Biochemist: How does a small helical binder cover a greasy patch while also satisfying the polar backbone of the loops beside it? That is the problem at this site on a bacterial DUF6036 domain-containing protein.

The target sequence is: MPGGALTEIFRALDDAEVRYLVVGGVAVVLHGYPRFTADLDLVLELTASNASAGIAALQTLGYRPRAPVRAEDFADEDIRASWRKEKGLTVFSLWSPSYPATEVDLFVEEPFDFGEAWSGRLDAVLDDATTVHVVGIDDLRALKAHVGRPKDVEDIAQLDAIARATLNQDEDGE

The starting minibinder is: QNSETDREVRREYEEIKEREIEEFRRYLRENPENREEREAEFEEALENFDFLFRIFLRIRRRR

A model of the two together, with the target as the first chain:
Amino acid sequence: MPGGALTEIFRALDDAEVRYLVVGGVAVVLHGYPRFTADLDLVLELTASNASAGIAALQTLGYRPRAPVRAEDFADEDIRASWRKEKGLTVFSLWSPSYPATEVDLFVEEPFDFGEAWSGRLDAVLDDATTVHVVGIDDLRALKAHVGRPKDVEDIAQLDAIARATLNQDEDGE
Amino acid sequence: QNSETDREVRREYEEIKEREIEEFRRYLRENPENREEREAEFEEALENFDFLFRIFLRIRRRR
């Protein structure tokens, strides 16, 4: 079956063995709050090799930066630091003419300890060849609380309800 | 019990999808000049939404 944009993106990242965590609206849906969402928000482990692999994987799908910089600049920690300091940039946005409705936003710094978040992640097997790596619900709640936009507040309320229901079920079941 | 919950989740997804389609049709009536491009983009967005529903169901079954 040919995949849509998200299928191709996750397959490309998985094939390249990129360590990433889905955050944002897609993660909210995958944790149980269905809503229509367009952008794919990712946190990559920001070692130079992993960030380079992530950029290269996205480039195979035609992704290029919205800003007038090279995509490869994302893998350079000093350049990311200058973007944060000089431009106040929190995400590095990429677009593809092949998937014009599916923007990919990469965080320019790790918003949590990546190793700890990776250990707590939710893995969703897409098919025999591909697994989608999703940030755990607690880290997702914390990240949205930090951002604090109105839609983040609504997402937090729904995620809190899901977390409380899960906790109550575990206590009752145990 | 799980099949009842599955039907409820599917119903919710279908309702969201129906609302988005109707809202998009209204958008096209108000913004006719880029119809073909907007329709292609919306079809892509719907494919992403269908994909997310499939993945969500797989996650829920593992819980």

Structural biologist: The binder's second helix lies across target Leu6, Val26, Val29 and Leu30, while its first meets a target loop carrying Pro34 and Phe36. All structures and binding effects here are computed, not measured. Each candidate is compared with its parent, the best design so far.

Biochemist: What does Arg54Phe/Ile55Gln do in the second helix?

Structural biologist: Arg54 has no steady partner, and Ile55 rests against target Leu30 and Leu126. The candidate ranks worse. Phe54 finds no partner either, and Gln55 loses Leu30, so a polar amide probably suits this hydrophobic patch poorly.

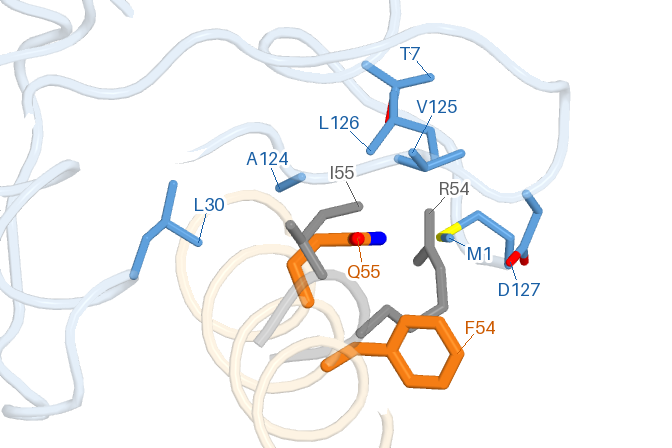
Arg54Phe/Ile55Gln near target Leu30 and Leu126, with old side chains gray, new ones orange and target residues blue. Only one of the repeated predictions is pictured each time, with dashes for its possible hydrogen bonds; some don't hold up in repeat predictions, and the text doesn't count them.

Biochemist: And Glu20Ile/Ala45Val, one edit in each helix?

Structural biologist: Both original residues touch target Phe36. Predicted binding is reduced. The replacements still reach that ring, but binder Leu46 and Phe49 lose it, suggesting that the branched side chains disturb the packing around it.

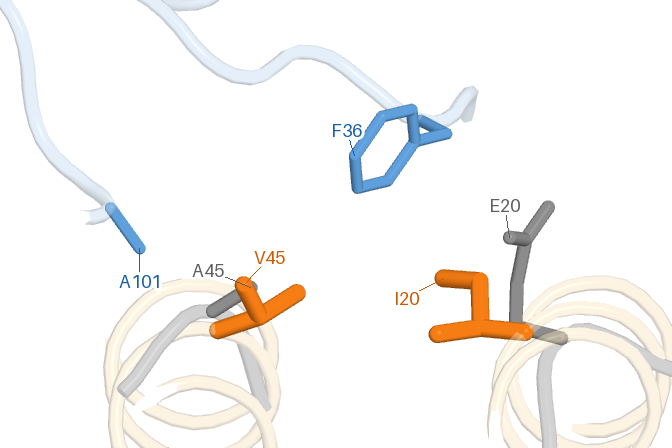
Glu20Ile/Ala45Val beside target Phe36 and Ala101.

Biochemist: What about Glu44Phe/Asn48Asp?

Structural biologist: In the second helix, Glu44 lies against target Tyr99 and Ala101 and hydrogen-bonds to the Ala101 and Thr102 backbone and the Thr102 side chain. Asn48 touches target Leu6 and also bonds to Thr102. The calculation strongly disfavors the pair. Asp48 gains backbone bonds to target Ala5 and Leu6, but Phe44 only grazes the surface. Losing the network around Thr102 is the likely cost.

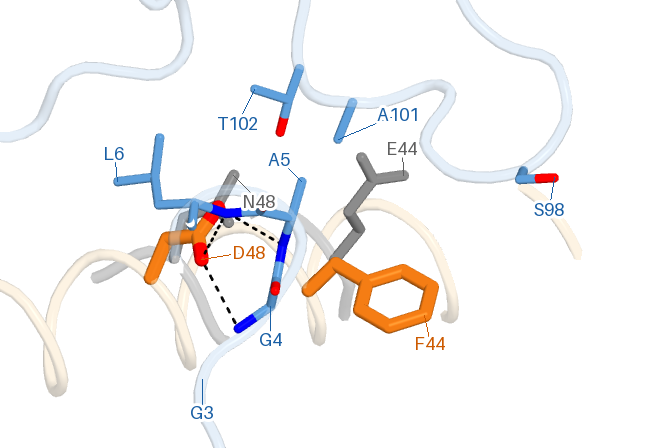
Glu44Phe/Asn48Asp among target Ala5, Leu6, Ala101 and Thr102.

Biochemist: How does Glu41Asp/Leu52Ile fare?

Structural biologist: Glu41 meets target Pro100, while Leu52 sits among target Leu6, Val26, Val29 and Leu30. Predicted binding is essentially unchanged, so the parent stays. The shorter Asp41 hardly reaches the target, but Ile52 keeps all four partners, apparently an adequate substitute of equal size.

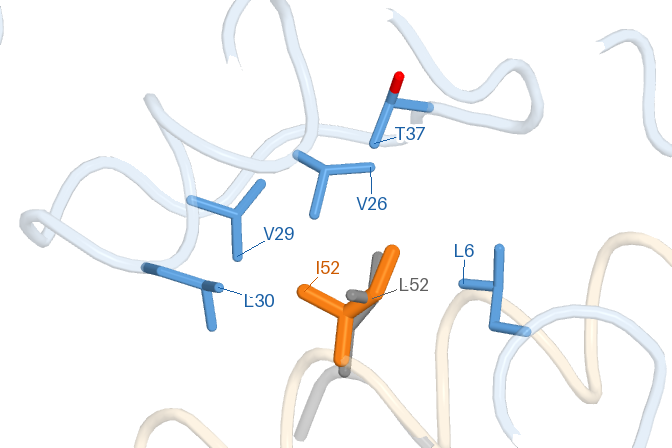
Leu52Ile against target Leu6, Val26, Val29 and Leu30.

Biochemist: What happens with Ala45Lys/Phe56Tyr?

Structural biologist: Ala45 touches target Phe36, and Phe56, farther along the helix, covers target Leu30 and Gly32. This candidate ranks better and becomes the parent. Lys45 spans target Phe36 and Ala101, binder Glu41 now meets Ala101 too, and Tyr56 keeps the old ring's contacts. Lysine's long hydrocarbon stem may help by bridging two loops, though either edit could be responsible.

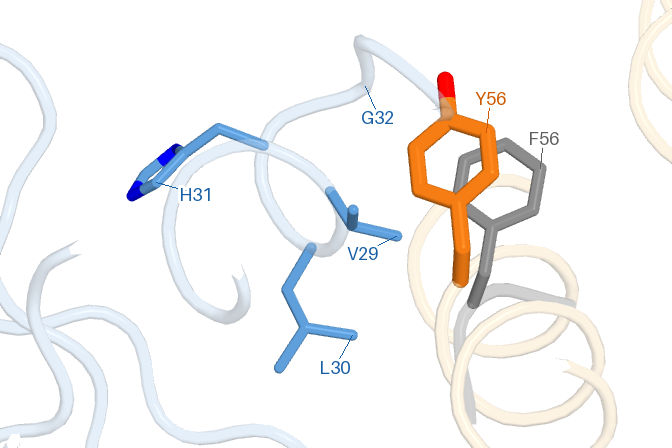
Phe56Tyr beside target Leu30, His31 and Gly32.

Biochemist: And Gln1Ser/Glu4Arg, at the binder's amino terminus?

Structural biologist: Neither original residue has a steady target contact. The edits are predicted to be harmless, but are not kept. Arg4 forms a hydrogen bond to the backbone of target Gly32, with no evident benefit.

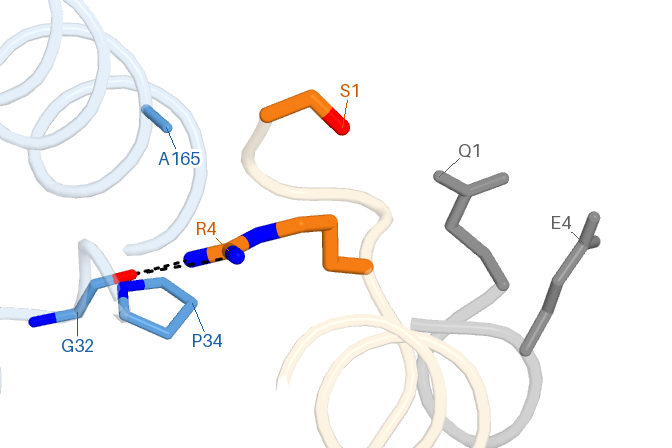
Gln1Ser/Glu4Arg with target Gly32 and Pro34, the old binder overlaid on the new pose.

Biochemist: What of Ile55Leu/Arg60Leu, near the other end?

Structural biologist: Ile55 touches target Leu30 and Leu126, whereas Arg60 has no lasting partner. Predicted binding is improved, and both edits pass into the parent. Leu55 adds target Ala124 and Val132, and binder Arg62 gains target Val125. Leu60 stays unengaged, so the likelier explanation is that leucine, branching farther from the backbone, fits these strands better at position 55.

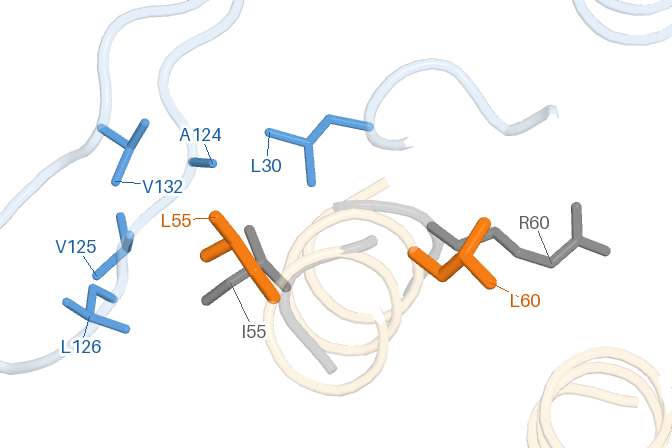
Ile55Leu/Arg60Leu with target Leu30, Ala124, Leu126 and Val132.

Biochemist: How about Glu4Arg/Phe49Ser?

Structural biologist: Glu4 has no regular partner, and Phe49, in the second helix, lies against target Arg35 and Phe36. The calculation disfavors this candidate. Arg4 makes no steady contact this time, Ser49 loses Arg35, and binder Leu52 loses target Val29. Serine is probably too small to replace the ring.

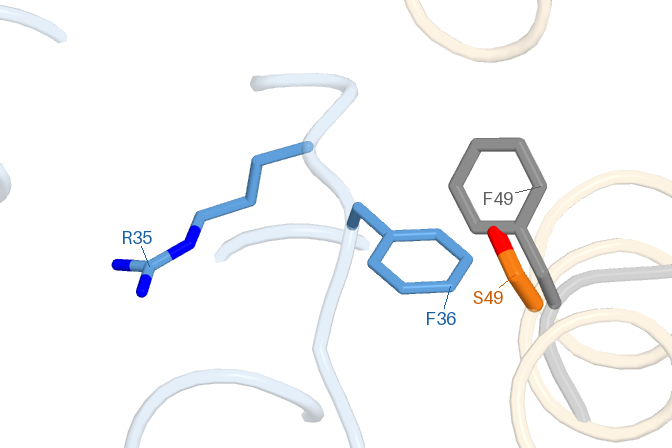
Phe49Ser beside target Arg35 and Phe36.

Biochemist: What does Val9Leu/Glu41Ile do?

Structural biologist: Val9, in the first helix, has no steady contact, and Glu41 touches target Ala101. The pair is predicted to be tolerated, leaving the parent in place. Leu9 remains unengaged, while Ile41 touches both target Pro100 and Ala101. Position 41 seems not to need its negative charge.

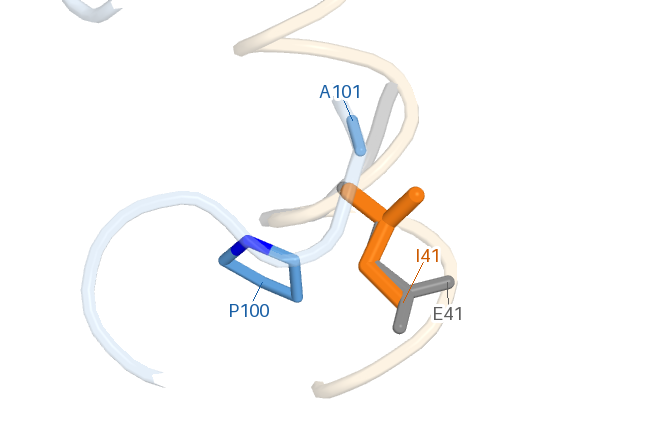
Glu41Ile next to target Pro100 and Ala101.

Biochemist: And Glu20Ala/Phe49Ser?

Structural biologist: Both original residues contact target Phe36, and Phe49 also covers target Arg35. The candidate ranks worse. Both replacements retain Phe36, but Ser49 again loses Arg35 and binder Leu52 again loses target Val29. The repetition points toward the serine, without clearing Ala20.

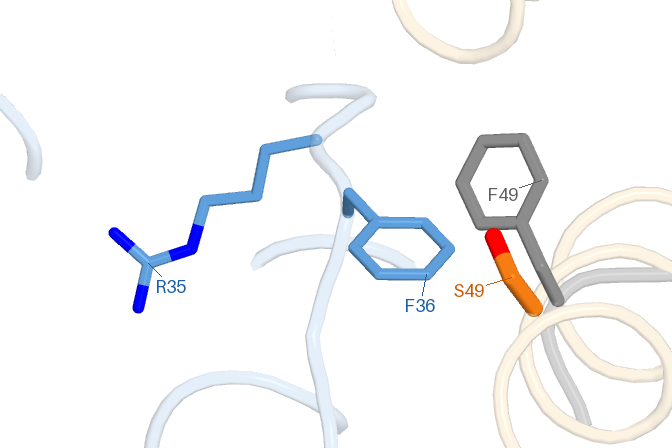
Phe49Ser with target Arg35 and Phe36.

Biochemist: What follows from Tyr13His/Glu44Leu?

Structural biologist: Tyr13, in the first helix, rests on target Pro34, and Glu44 bonds to target Ala101 and Thr102. These edits are predicted to be very damaging. His13 has no stable contact, Leu44 merely rests against Ala101, and binder Asn48 loses its Thr102 bond too. A leucine side chain cannot accept hydrogen bonds, which plausibly explains much of the loss, although His13 may contribute.

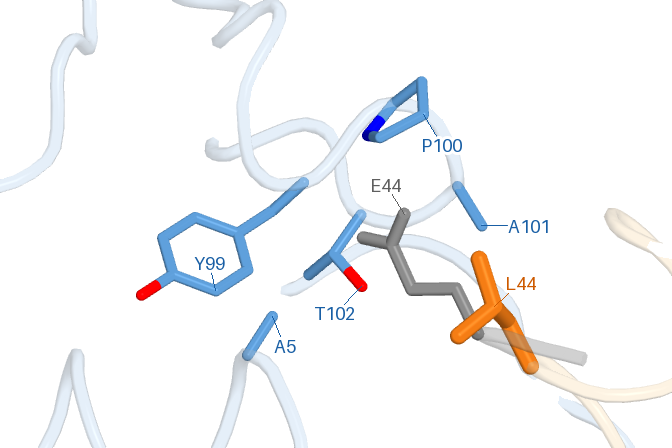
Glu44Leu near target Tyr99, Ala101 and Thr102.

Biochemist: How does Leu52Val/Arg58Val compare?

Structural biologist: Leu52 occupies the central hydrophobic patch, and in this parent Arg58 bonds to the backbone of target Leu126. Predicted binding is reduced. Val52 no longer reaches target Leu6, and Val58 loses the bond, just brushing target Val125. Since isoleucine is tolerated at 52, valine may simply be one carbon too small, though the edits are not separated.

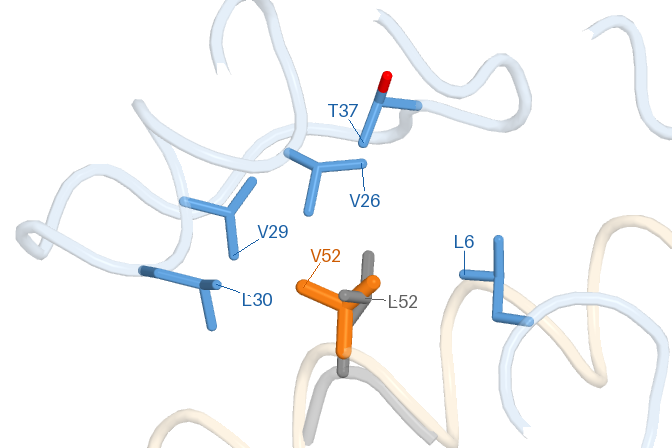
Leu52Val among target Leu6, Val26, Val29 and Leu30.

Biochemist: What about Glu44Asp/Glu47Ser?

Structural biologist: Glu44 holds its bonds to target Ala101 and Thr102, while Glu47 only skims target Gly3 and Gly4. The pair is predicted to be harmful. Ser47 skims the same glycines, but Asp44, though still touching Ala101, loses the hydrogen bonds. Charge alone seems insufficient without glutamate's reach.

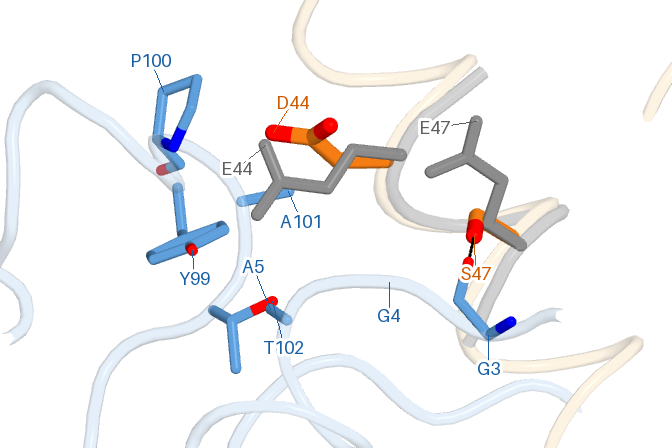
Glu44Asp/Glu47Ser with target Gly3, Gly4, Ala101 and Thr102.

Biochemist: And Glu20Arg/Leu55Ile?

Structural biologist: Glu20 meets target Phe36, and Leu55 meets target Leu30, Ala124, Leu126 and Val132. This one ranks worse. Arg20 keeps Phe36, while Ile55 gives up Ala124 and Val132. That supports a preference for leucine's shape, although the charge reversal at 20 could also matter.

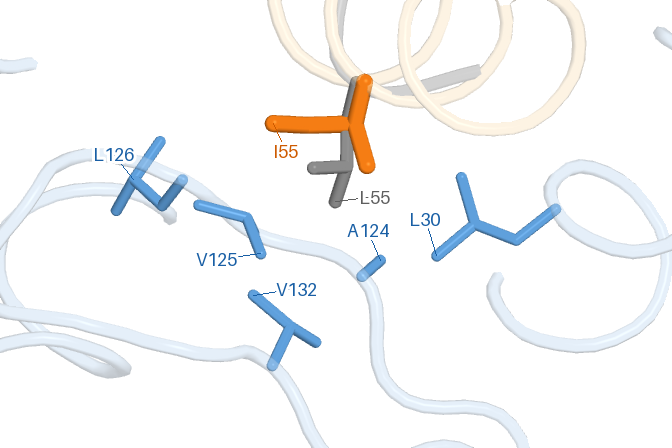
Leu55Ile against target Leu30, Ala124, Leu126 and Val132.

Biochemist: What is predicted for Tyr13Phe/Arg58Lys?

Structural biologist: Tyr13 touches target Pro34, and Arg58 bonds to the target Leu126 backbone. Predicted binding is about the same, and the parent is retained. Phe13 keeps Pro34 and adds target Val29, while Lys58 loses the bond. Neither the hydroxyl nor that bond looks essential, unless a gain and a loss cancel.

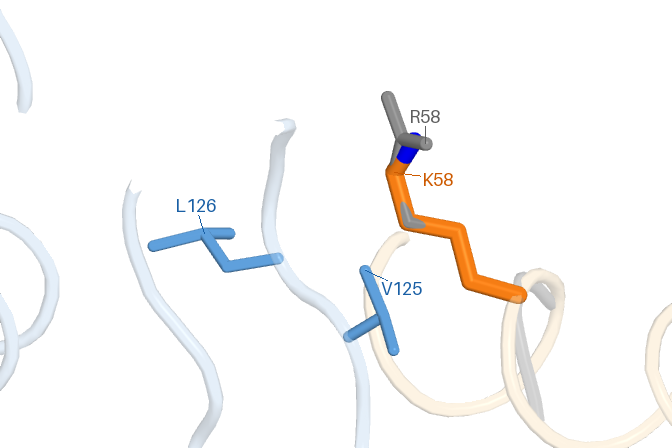
Arg58Lys beside target Val125 and Leu126.

Biochemist: How does Glu41Arg/Phe49Lys do?

Structural biologist: Glu41 contacts target Ala101, and Phe49 covers target Arg35 and Phe36. The candidate ranks far worse. Arg41 gains a backbone bond to target Pro100, but Lys49 loses Arg35, and binder Glu12 and Tyr13 lose target Pro34. Replacing a ring with a positive charge near an arginine is a plausible cause, though Arg41 may share the blame.

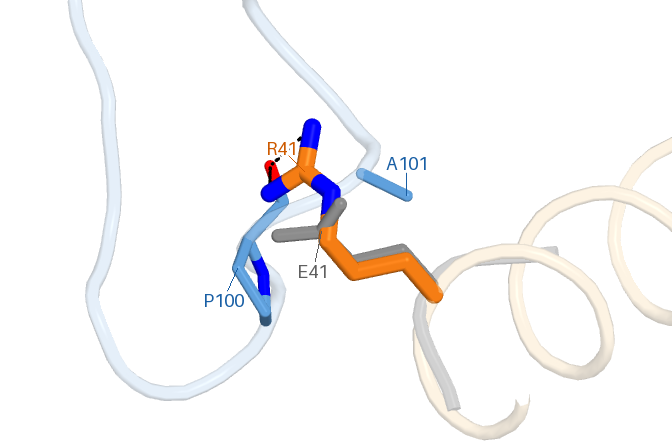
Glu41Arg near target Pro100 and Ala101.

Biochemist: And Glu20Asp/Leu46Val?

Structural biologist: Glu20 and Leu46 meet target Phe36 from different helices. The pair is disfavored by the calculation. Asp20 keeps the contact and binder Ile16 gains it, but Val46 scarcely reaches the ring. Shortening both side chains may loosen the fit around it.

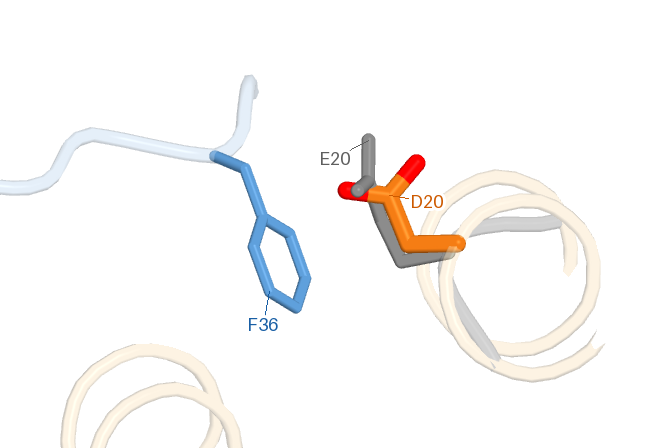
Glu20Asp beside target Phe36.

Biochemist: What does Arg58Tyr/Ile59Gln do?

Structural biologist: Arg58 bonds to the target Leu126 backbone, and Ile59 lies against target Leu30, Leu122 and Ala124. Predicted binding is reduced. Tyr58 trades its bond for contact with target Val125. Gln59 bonds to the Val125 backbone but loses both leucines, and that lost hydrophobic packing may outweigh the new bond.

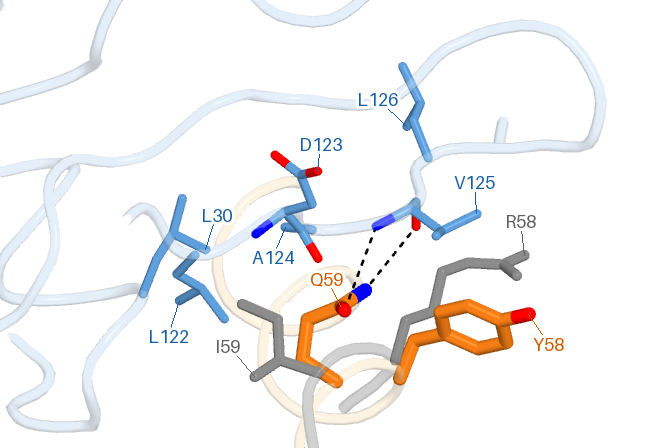
Arg58Tyr/Ile59Gln with target Leu30, Leu122, Ala124 and Val125.

Biochemist: Which design comes out best overall?

Structural biologist: The one carrying Ala45Lys/Ile55Leu/Phe56Tyr/Arg60Leu. It ranks far better than the start, and its interface is predicted with confidence.

Its sequence is: QNSETDREVRREYEEIKEREIEEFRRYLRENPENREEREAEFEEKLENFDFLFRLYLRILRRR

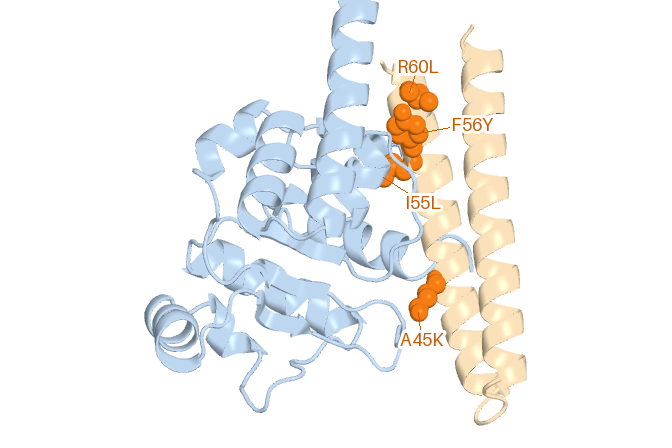
The whole final complex, with the target pale blue, the binder pale orange and side chains that differ from the start as orange spheres.

Biochemist: So what does this target want from a binder?

Structural biologist: Because the edits come in pairs, preferences at single positions are inferences. The predictions favor a hydrophobic face on the second helix, with leucine or isoleucine at 52, leucine at 55 and isoleucine at 59, covering target Leu30 and its surroundings. Binder Phe51, never edited, and an aromatic ring at 56 complete that face. Beside it, they favor binder Glu44, long enough to hydrogen-bond to target Ala101 and Thr102, supported by binder Asn48.

Along the target loop from Pro34 to Phe36, they favor binder Phe49, Leu46 and Glu20, with tyrosine or phenylalanine at 13, and Lys45 bridging to target Ala101. Binder position 41 accepts aspartate or isoleucine, and the amino terminus seems permissive. The predictions argue against shortening Glu44 or making it hydrophobic, serine or lysine at 49, valine at 46 or 52, and glutamine at 55 or 59, even when a new hydrogen bond comes in exchange.